Q: What are the target and the starting design?

A: The target is a bacterial glyoxalase: MQIDHVQLSGPPGCEDAMRTFWESIGFFEIPKPEPLISRGGCWLRSDRAEIHIGIEDPFAPARRAHPGFVVPNLDQIADMLVGQDCELLWDEAWPGRRRFYTTDPYGNRLEFLSERP

The binder is an antibody Fv with a heavy chain (HC) and a light chain (LC): VH: EVKLLESGGGLVKPGGSLKLSCTASGIKISDYRMSWVRQIPEKRLEWVASILIGGMIYYPDSVAGRFTISRDNVRNILYLQMSSLRSEDTALYYCARGVNLDYWGQGTLVTVSS VL: DIVMTQAAFSNPVTLGTSASISCRSTKSVDDDDLNNLLYWYLQKPGQSPQLLIYQISKRHSGVPNRFSSSGSGTDFTLRISRVEAEDVGVYYCAQKYDNKFTFGGGTKLEIK

Folding the sequences together gives this model.
């Protein structure tokens, strides 16, 4: 089995801020199937990852649950996120693997990692 | 050069209202968490409002229901609408930028006195 | 409710010596949680507060390396090596928990 996508949530009206955030780091919006458009939200993908933003009302992000993304340009992603007022928590406990945590505009926890050695 | 300039402070009676402005230049406030922090003269700092990039808003219990943070991203102005003012709201009000509050304006003084 | 406790005054220090400023929180700070973060700010006389330290021990851009911060759990210490005249002011710790900031009462650093 393989992961097809990960769904994250945001409050009603989150779509524009989510598009801006994910597109700034190399995702692009893809069309939703027509029967699903009325549910709101947006779908985004990169070359090998797909994220679905769903609407949740009321919304609260999980404190610990998060997706992890392998990126070939970890320091460039980190610099772009810092430039967007994102707070990065670097973790060095994994021997031989650099990673950091951050949050999207609505507090969903995200992890970005270097390639496995 | 980043500048944050607060205005709209003044003398107001208890129960009154006042709207503060923070005019920003050198940055787009839509790109940052923006916050109001107040300081009773020569005493502690107290955070009183934040608006996040996506528009989520947070207040402490001490001002919830009385204060409203908002921003005009076209004019690049952050606002704090204060109502039902009390003597304990007397303070110097700063606007501050970012998730770490890494840049602060000079503040505008609000005095609530009978 | 979170309460951050600081002594109102440090002992006056001689220029060029070290100073330490303590901060205690009623809410433990986790070093792996973006929703629970510890900060230090300096307010020099007549100025607005300025960020010194974020994430317990990381210096903000432009802050000299003679400022350092350590601690875990509920107890944190800001250390200033080789104190200079420009270091005079009030030092505040702060905790951001679930997007809400709480500031300590501030510690005034004085030069002998």
């Amino acid at each position: 089995m393989q992961i097809d996508h990960v769904q994250l949530s945001g409050p009603p009206g989150c779509e524009d801020a989510m598009r801006t955030f994910w597109e700034s780091i190399g995702f692009f919006e893809i069309p939703k199937p027509e029967p699903l458009i009325s549910r709101g939200g947006c779908w985004l993908r990169s070359d090998r990852a797909e994220i679905h933003i769903g609407i949740e009302d009321p919304f609260a992000p999980a404190r610990r649950a998060h997706p992890g993304f392998v990126v070939p340009n970890l320091d460039q992603i980190a610099d772009m996120l810092v430039g967007q007022d994102c707070e990065l928590l670097w973790d060095e406990a994994w021997p031989g693997r650099r990673r950091f945590y951050t949050t999207d505009p609505y507090g969903n926890r995200l992890e970005f990692l270097s390639e496995r050695p | 050069e980043v500048k944050l300039l607060e205005s709209g402070g003044g003398l107001v009676k208890p129960g009154g209202s006042l709207k503060l402005s923070c005019t920003a230049s050198g940055i787009k406030i839509s790109d940052y968490r923006m916050s109001w922090v107040r300081q009773i003269p020569e005493k502690r700092l107290e955070w009183v409002a934040s608006i996040l990039i996506g528009g989520m808003i947070y207040y402490p219990d001490s001002v919830a229901g009385r204060f409203t943070i908002s921003r005009d991203n076209v004019r690049n102005i952050l606002y704090l609408q204060m109502s039902s003012l009390r003597s304990e709201d007397t303070a110097l009000y700063y606007c501050a930028r970012g998730v770490n509050l890494d840049y602060w304006g000079q503040g505008t003084l609000v005095t609530v006195s009978s | 409710d979170i309460v951050m406790t600081q002594a109102a005054f440090s002992n006056p220090v001689t220029l060029g010596t070290s100073a330490s400023i303590s901060c205690r929180s009623t809410k433990s700070v986790d070093d792996d949680d973006l929703n629970n973060l510890l900060y230090w700010y300096l307010q020099k006389p007549g100025q607005s507060p300025q960020l010194l330290i974020y994430q317990i021990s990381k210096r903000h851009s432009g802050v000299p390396n003679r400022f350092s911060s350590s601690g875990s759990g509920t107890d944190f210490t800001l250390r200033i090596s080789r104190v200079e005249a420009e270091d005079v002011g009030v030092y505040y710790c702060a905790q951001k928990y679930d997007n809400k900031f709480t500031f300590g009462g501030g510690t005034k650093l004085e030069i002998k």

Numbering runs sequentially along each chain. All structures and outcomes here come from computer prediction, and real binding could differ.

Q: How does the design sit on the target?

A: The HC meets two target loops. HC Tyr32, Arg33 and Val99 gather around target Asp85, while HC Gly54 and Met56 meet target Tyr106. Target Glu87 forms a salt bridge with LC Lys96 and a hydrogen bond with LC Tyr39, and LC Leu34 lies across the neighbouring strands. LC Asp32 pairs with target Arg64, and LC Asp33 and Asp98 with target Arg63.

Q: HC Arg33, in CDR-H1, makes a backbone hydrogen bond to target Asp85. What happens with Arg33Val?

A: The candidate ranks lower than the parent sequence, the best design so far. Valine keeps the hydrogen bond, so the contacts don't explain the drop. Arginine's positive charge may suit this acidic stretch of the target.

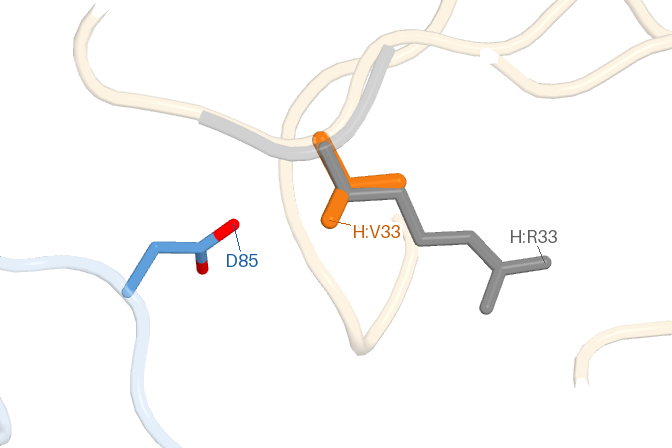
HC Arg33Val beside target Asp85, with the old side chain gray, the new one orange and target residues blue. Each close-up shows one of several predicted models, with close polar atoms joined by dashes; the description keeps to bonds found in a majority of the models.

Q: HC Ile53, in CDR-H2, only grazes target Gln84 and Asp85. How does Ile53Thr fare?

A: It ranks about level, and the parent sequence stays. Threonine brushes Gln84 alone. Such a marginal contact probably contributes little, whether the side chain is greasy or polar.

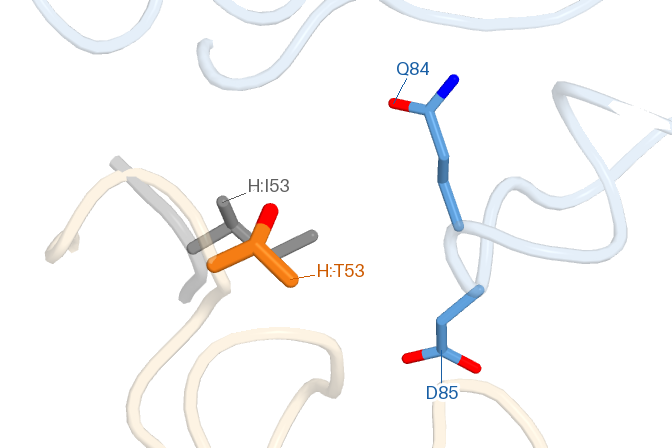
HC Ile53Thr near target Gln84 and Asp85.

Q: What about LC Lys96Arg, at the CDR-L3 residue that forms a salt bridge with target Glu87?

A: This candidate ranks far lower. Arginine still makes the bridge, but LC Leu37 loses contact with Glu87, while LC Leu34 picks up target Thr103. The broader guanidinium group may disturb the close arrangement around Glu87, so preserving charge is not enough.

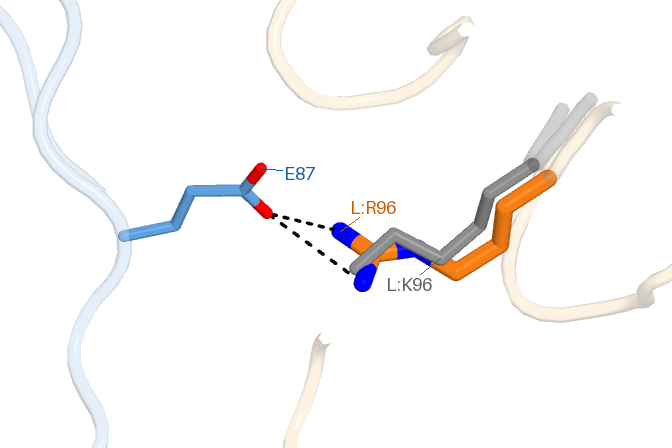
LC Lys96Arg with target Glu87.

Q: HC Leu52, in CDR-H2, has no consistent contact with the target. What does Leu52Phe do?

A: It lowers the ranking. Phenylalanine finds no lasting partner either. Elsewhere, LC Tyr97 meets target Arg63, and LC Leu37 again leaves target Glu87. The effect seems indirect, perhaps because the ring shifts neighbouring binder loops.

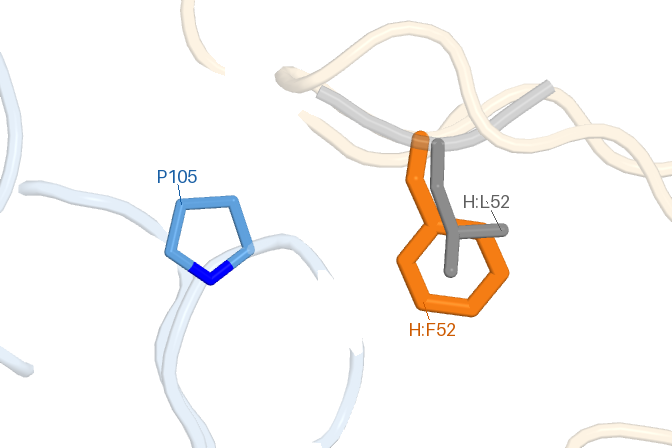
HC Leu52Phe near target Pro105.

Q: LC Asn35, in CDR-L1, makes a glancing contact with target Arg63. How does Asn35Tyr compare?

A: The candidate ranks higher and becomes the parent sequence. Tyrosine lies against target Arg63 and Thr103 and hydrogen-bonds to the backbone of target Gly107 and Arg109, although LC Leu34 gives up its contact with target Glu87. A long aromatic side chain with a polar tip probably fills space and reaches backbone groups that asparagine cannot.

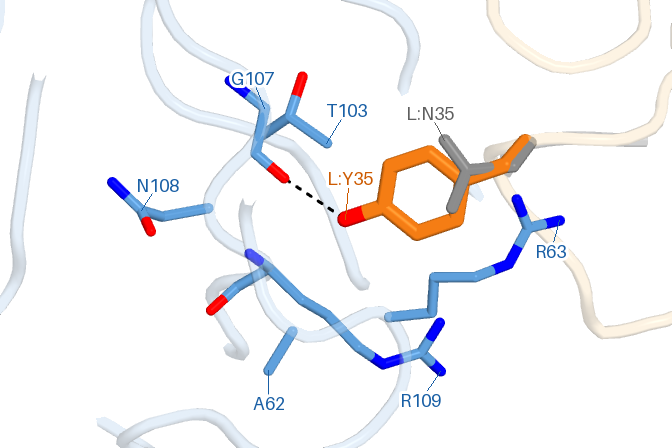
LC Asn35Tyr among target Ala62, Arg63, Thr103, Gly107, Asn108 and Arg109.

Q: In the same loop, LC Asp31 skims target Leu89. What comes of Asp31Glu?

A: The ranking holds steady, so the edit is not kept. Glutamate also just skims Leu89. The charge is the same, and the extra length apparently reaches nothing useful.

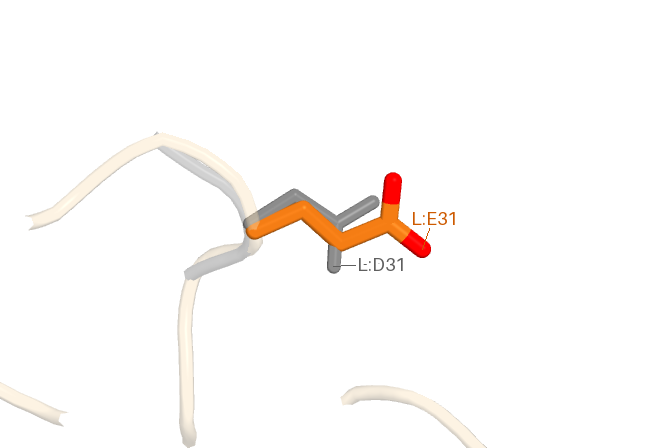
LC Asp31Glu, with no target residue close enough to be drawn.

Q: HC Tyr32, in CDR-H1, rests against target Asp85. And with Tyr32Trp?

A: The candidate ties with the parent sequence, near enough, and tyrosine stays. Tryptophan rests on the same aspartate, and its larger ring seems to add nothing.

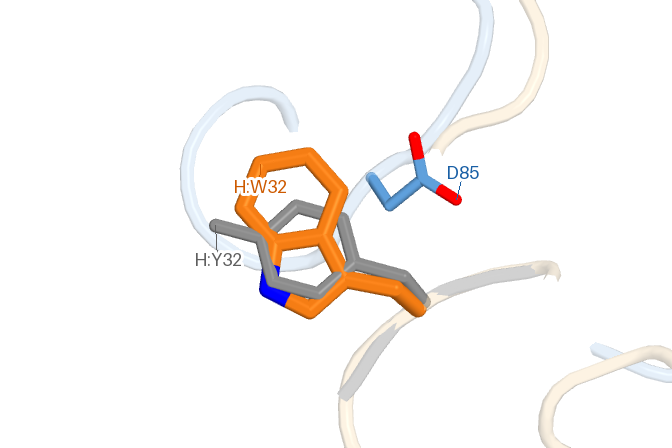
HC Tyr32Trp against target Asp85.

Q: HC Gly54, in CDR-H2, has a backbone hydrogen bond to target Tyr106. Where does Gly54Arg land?

A: It ranks lower than the parent sequence. Arginine contacts target Ala17 and Pro105, the hydrogen bond disappears, and LC Leu34 gains a contact with target Arg109. A long, charged side chain is probably a poor match for those small nonpolar neighbours, which offer it no countercharge.

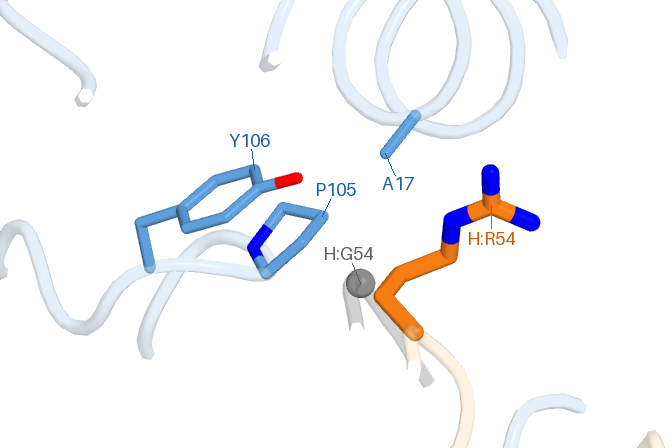
HC Gly54Arg near target Ala17, Pro105 and Tyr106.

Q: HC Asn100, in CDR-H3, sits at the very edge of contact with target Glu87. What is the result of Asn100Leu?

A: This one ranks higher, and it is carried forward alongside LC Tyr35 as the new parent sequence. Leucine settles against Glu87. LC Tyr39 now presses on that glutamate too, and LC Gln55 gains a hydrogen bond to it and a contact with target Leu89. Leucine likely covers the glutamate's nonpolar stem and helps seat it among its polar LC partners.

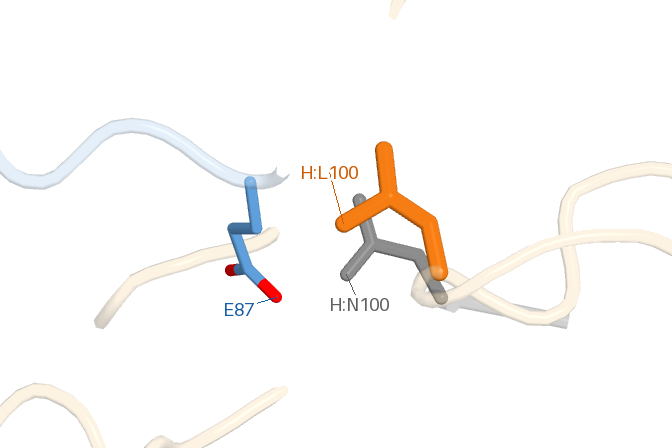
HC Asn100Leu beside target Glu87.

Q: LC Phe101, in CDR-L3, makes no persistent target contact. How does Phe101Trp do?

A: Its rank is essentially unchanged, and phenylalanine remains. Tryptophan doesn't engage the target either, so the bigger ring appears to be tolerated without helping.

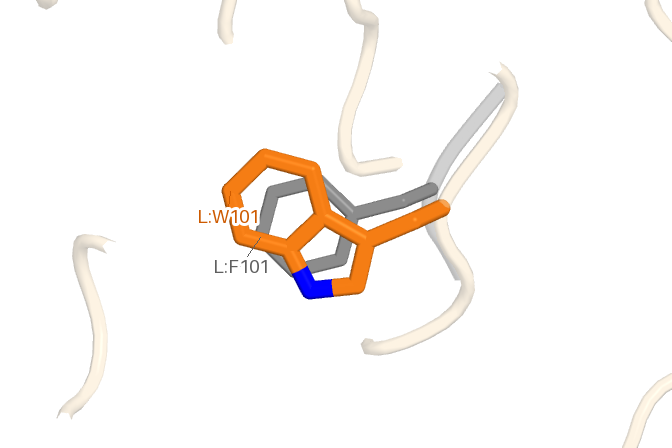
LC Phe101Trp, with no target residue near enough to show.

Q: LC Leu34, in CDR-L1, now lies on target Leu89, Tyr101, Thr102 and Thr103. What does Leu34Ile bring?

A: The candidate ranks on a par with the parent sequence and is set aside. Isoleucine covers the same residues, while LC Tyr35 adds a contact with target Arg109 and LC Tyr97 one with target Arg63. This strand surface seems to accept either hydrophobic shape, and extra contacts need not lift a design.

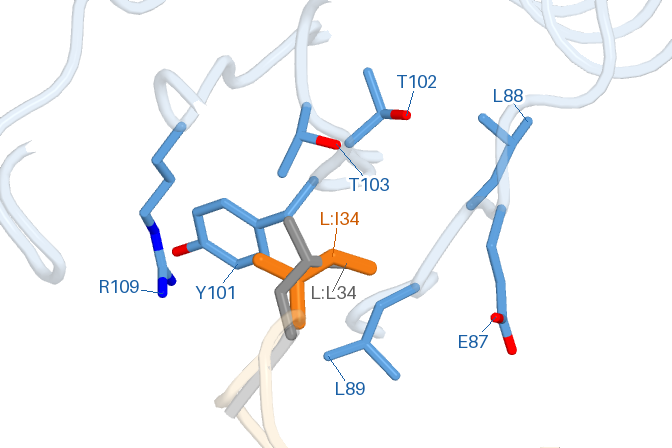
LC Leu34Ile with target Glu87, Leu88, Leu89, Tyr101, Thr102, Thr103 and Arg109.

Q: Back at HC Gly54, with its backbone hydrogen bond to target Tyr106, what about Gly54Ala?

A: There is no real change in rank, so glycine stays. Alanine loses the hydrogen bond but nestles against target Pro105 and Tyr106. That nonpolar contact may compensate, which suggests the lost bond alone does not account for arginine's result.

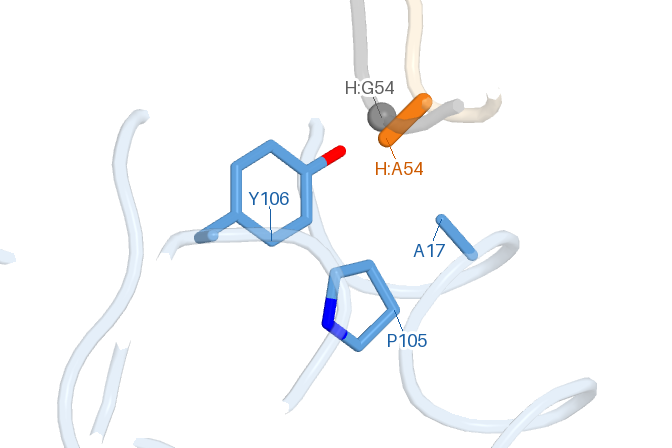
HC Gly54Ala near target Ala17, Pro105 and Tyr106.

Q: And HC Gly54Val, replacing the same glycine bonded to target Tyr106?

A: It ranks much like the parent sequence, which is retained. Valine also trades the hydrogen bond for contact with target Pro105 and Tyr106. There appears to be room for a compact nonpolar group, but no reward for it.

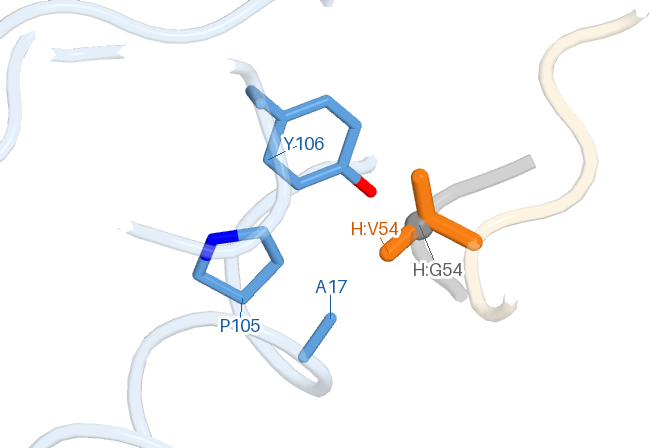
HC Gly54Val near target Ala17, Pro105 and Tyr106.

Q: HC Tyr32 still leans on target Asp85. How does Tyr32Gln turn out?

A: The two designs rank about the same, and the edit is dropped. Glutamine maintains the contact with Asp85. Since tyrosine, tryptophan and glutamine all serve, an aromatic ring seems unnecessary here.

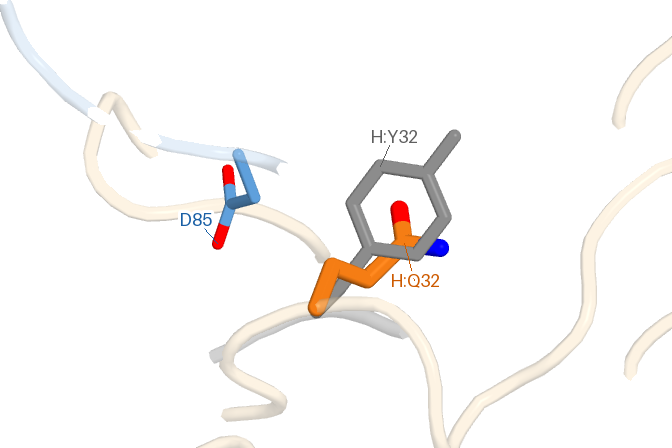
HC Tyr32Gln against target Asp85.

Q: Which design is best overall?

A: The one carrying LC Asn35Tyr and HC Asn100Leu: VH: EVKLLESGGGLVKPGGSLKLSCTASGIKISDYRMSWVRQIPEKRLEWVASILIGGMIYYPDSVAGRFTISRDNVRNILYLQMSSLRSEDTALYYCARGVLLDYWGQGTLVTVSS VL: DIVMTQAAFSNPVTLGTSASISCRSTKSVDDDDLYNLLYWYLQKPGQSPQLLIYQISKRHSGVPNRFSSSGSGTDFTLRISRVEAEDVGVYYCAQKYDNKFTFGGGTKLEIK

It ranks far higher than the starting design, and its interface is predicted with confidence. In this structure, LC Tyr35 keeps its hydrogen bond to target Gly107, though not the one to Arg109.

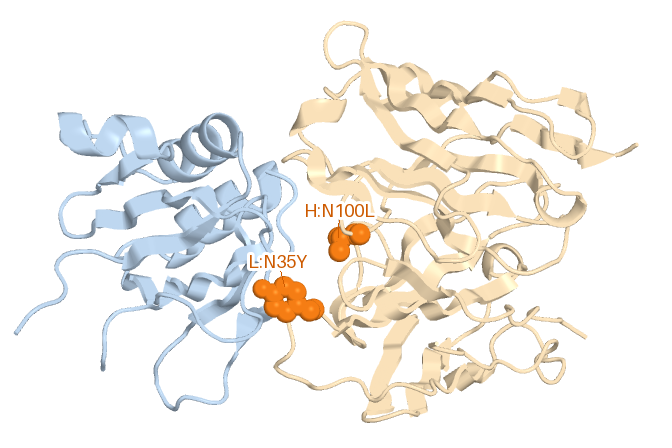
The whole final complex, with the target pale blue, the binder pale orange and the side chains that differ from the start as orange spheres.

Q: What does this target want from a binder?

A: The predictions favor a snug surround for target Glu87: lysine at LC 96 for the salt bridge, hydrogen bonds from LC Tyr39 and Gln55, and nonpolar cover from HC Val99, HC Leu100 and LC Leu37. They also favor tyrosine at LC 35, reaching target Arg63, Thr103 and the Gly107 backbone, with leucine or isoleucine at LC 34 on the strands. LC Asp32, Asp33 and Asp98 complement target Arg63 and Arg64, though no candidate tests them.

Near target Asp85, arginine is preferred to valine at HC 33, while HC 32 is permissive. Beside target Tyr106, HC 54 accepts glycine, alanine or valine. The edits to avoid are arginine at LC 96 or HC 54, valine at HC 33 and phenylalanine at HC 52. Both predicted gains come from replacing an asparagine that hardly reaches the target with a side chain that fits against it, whereas added bulk without a partner brings no benefit.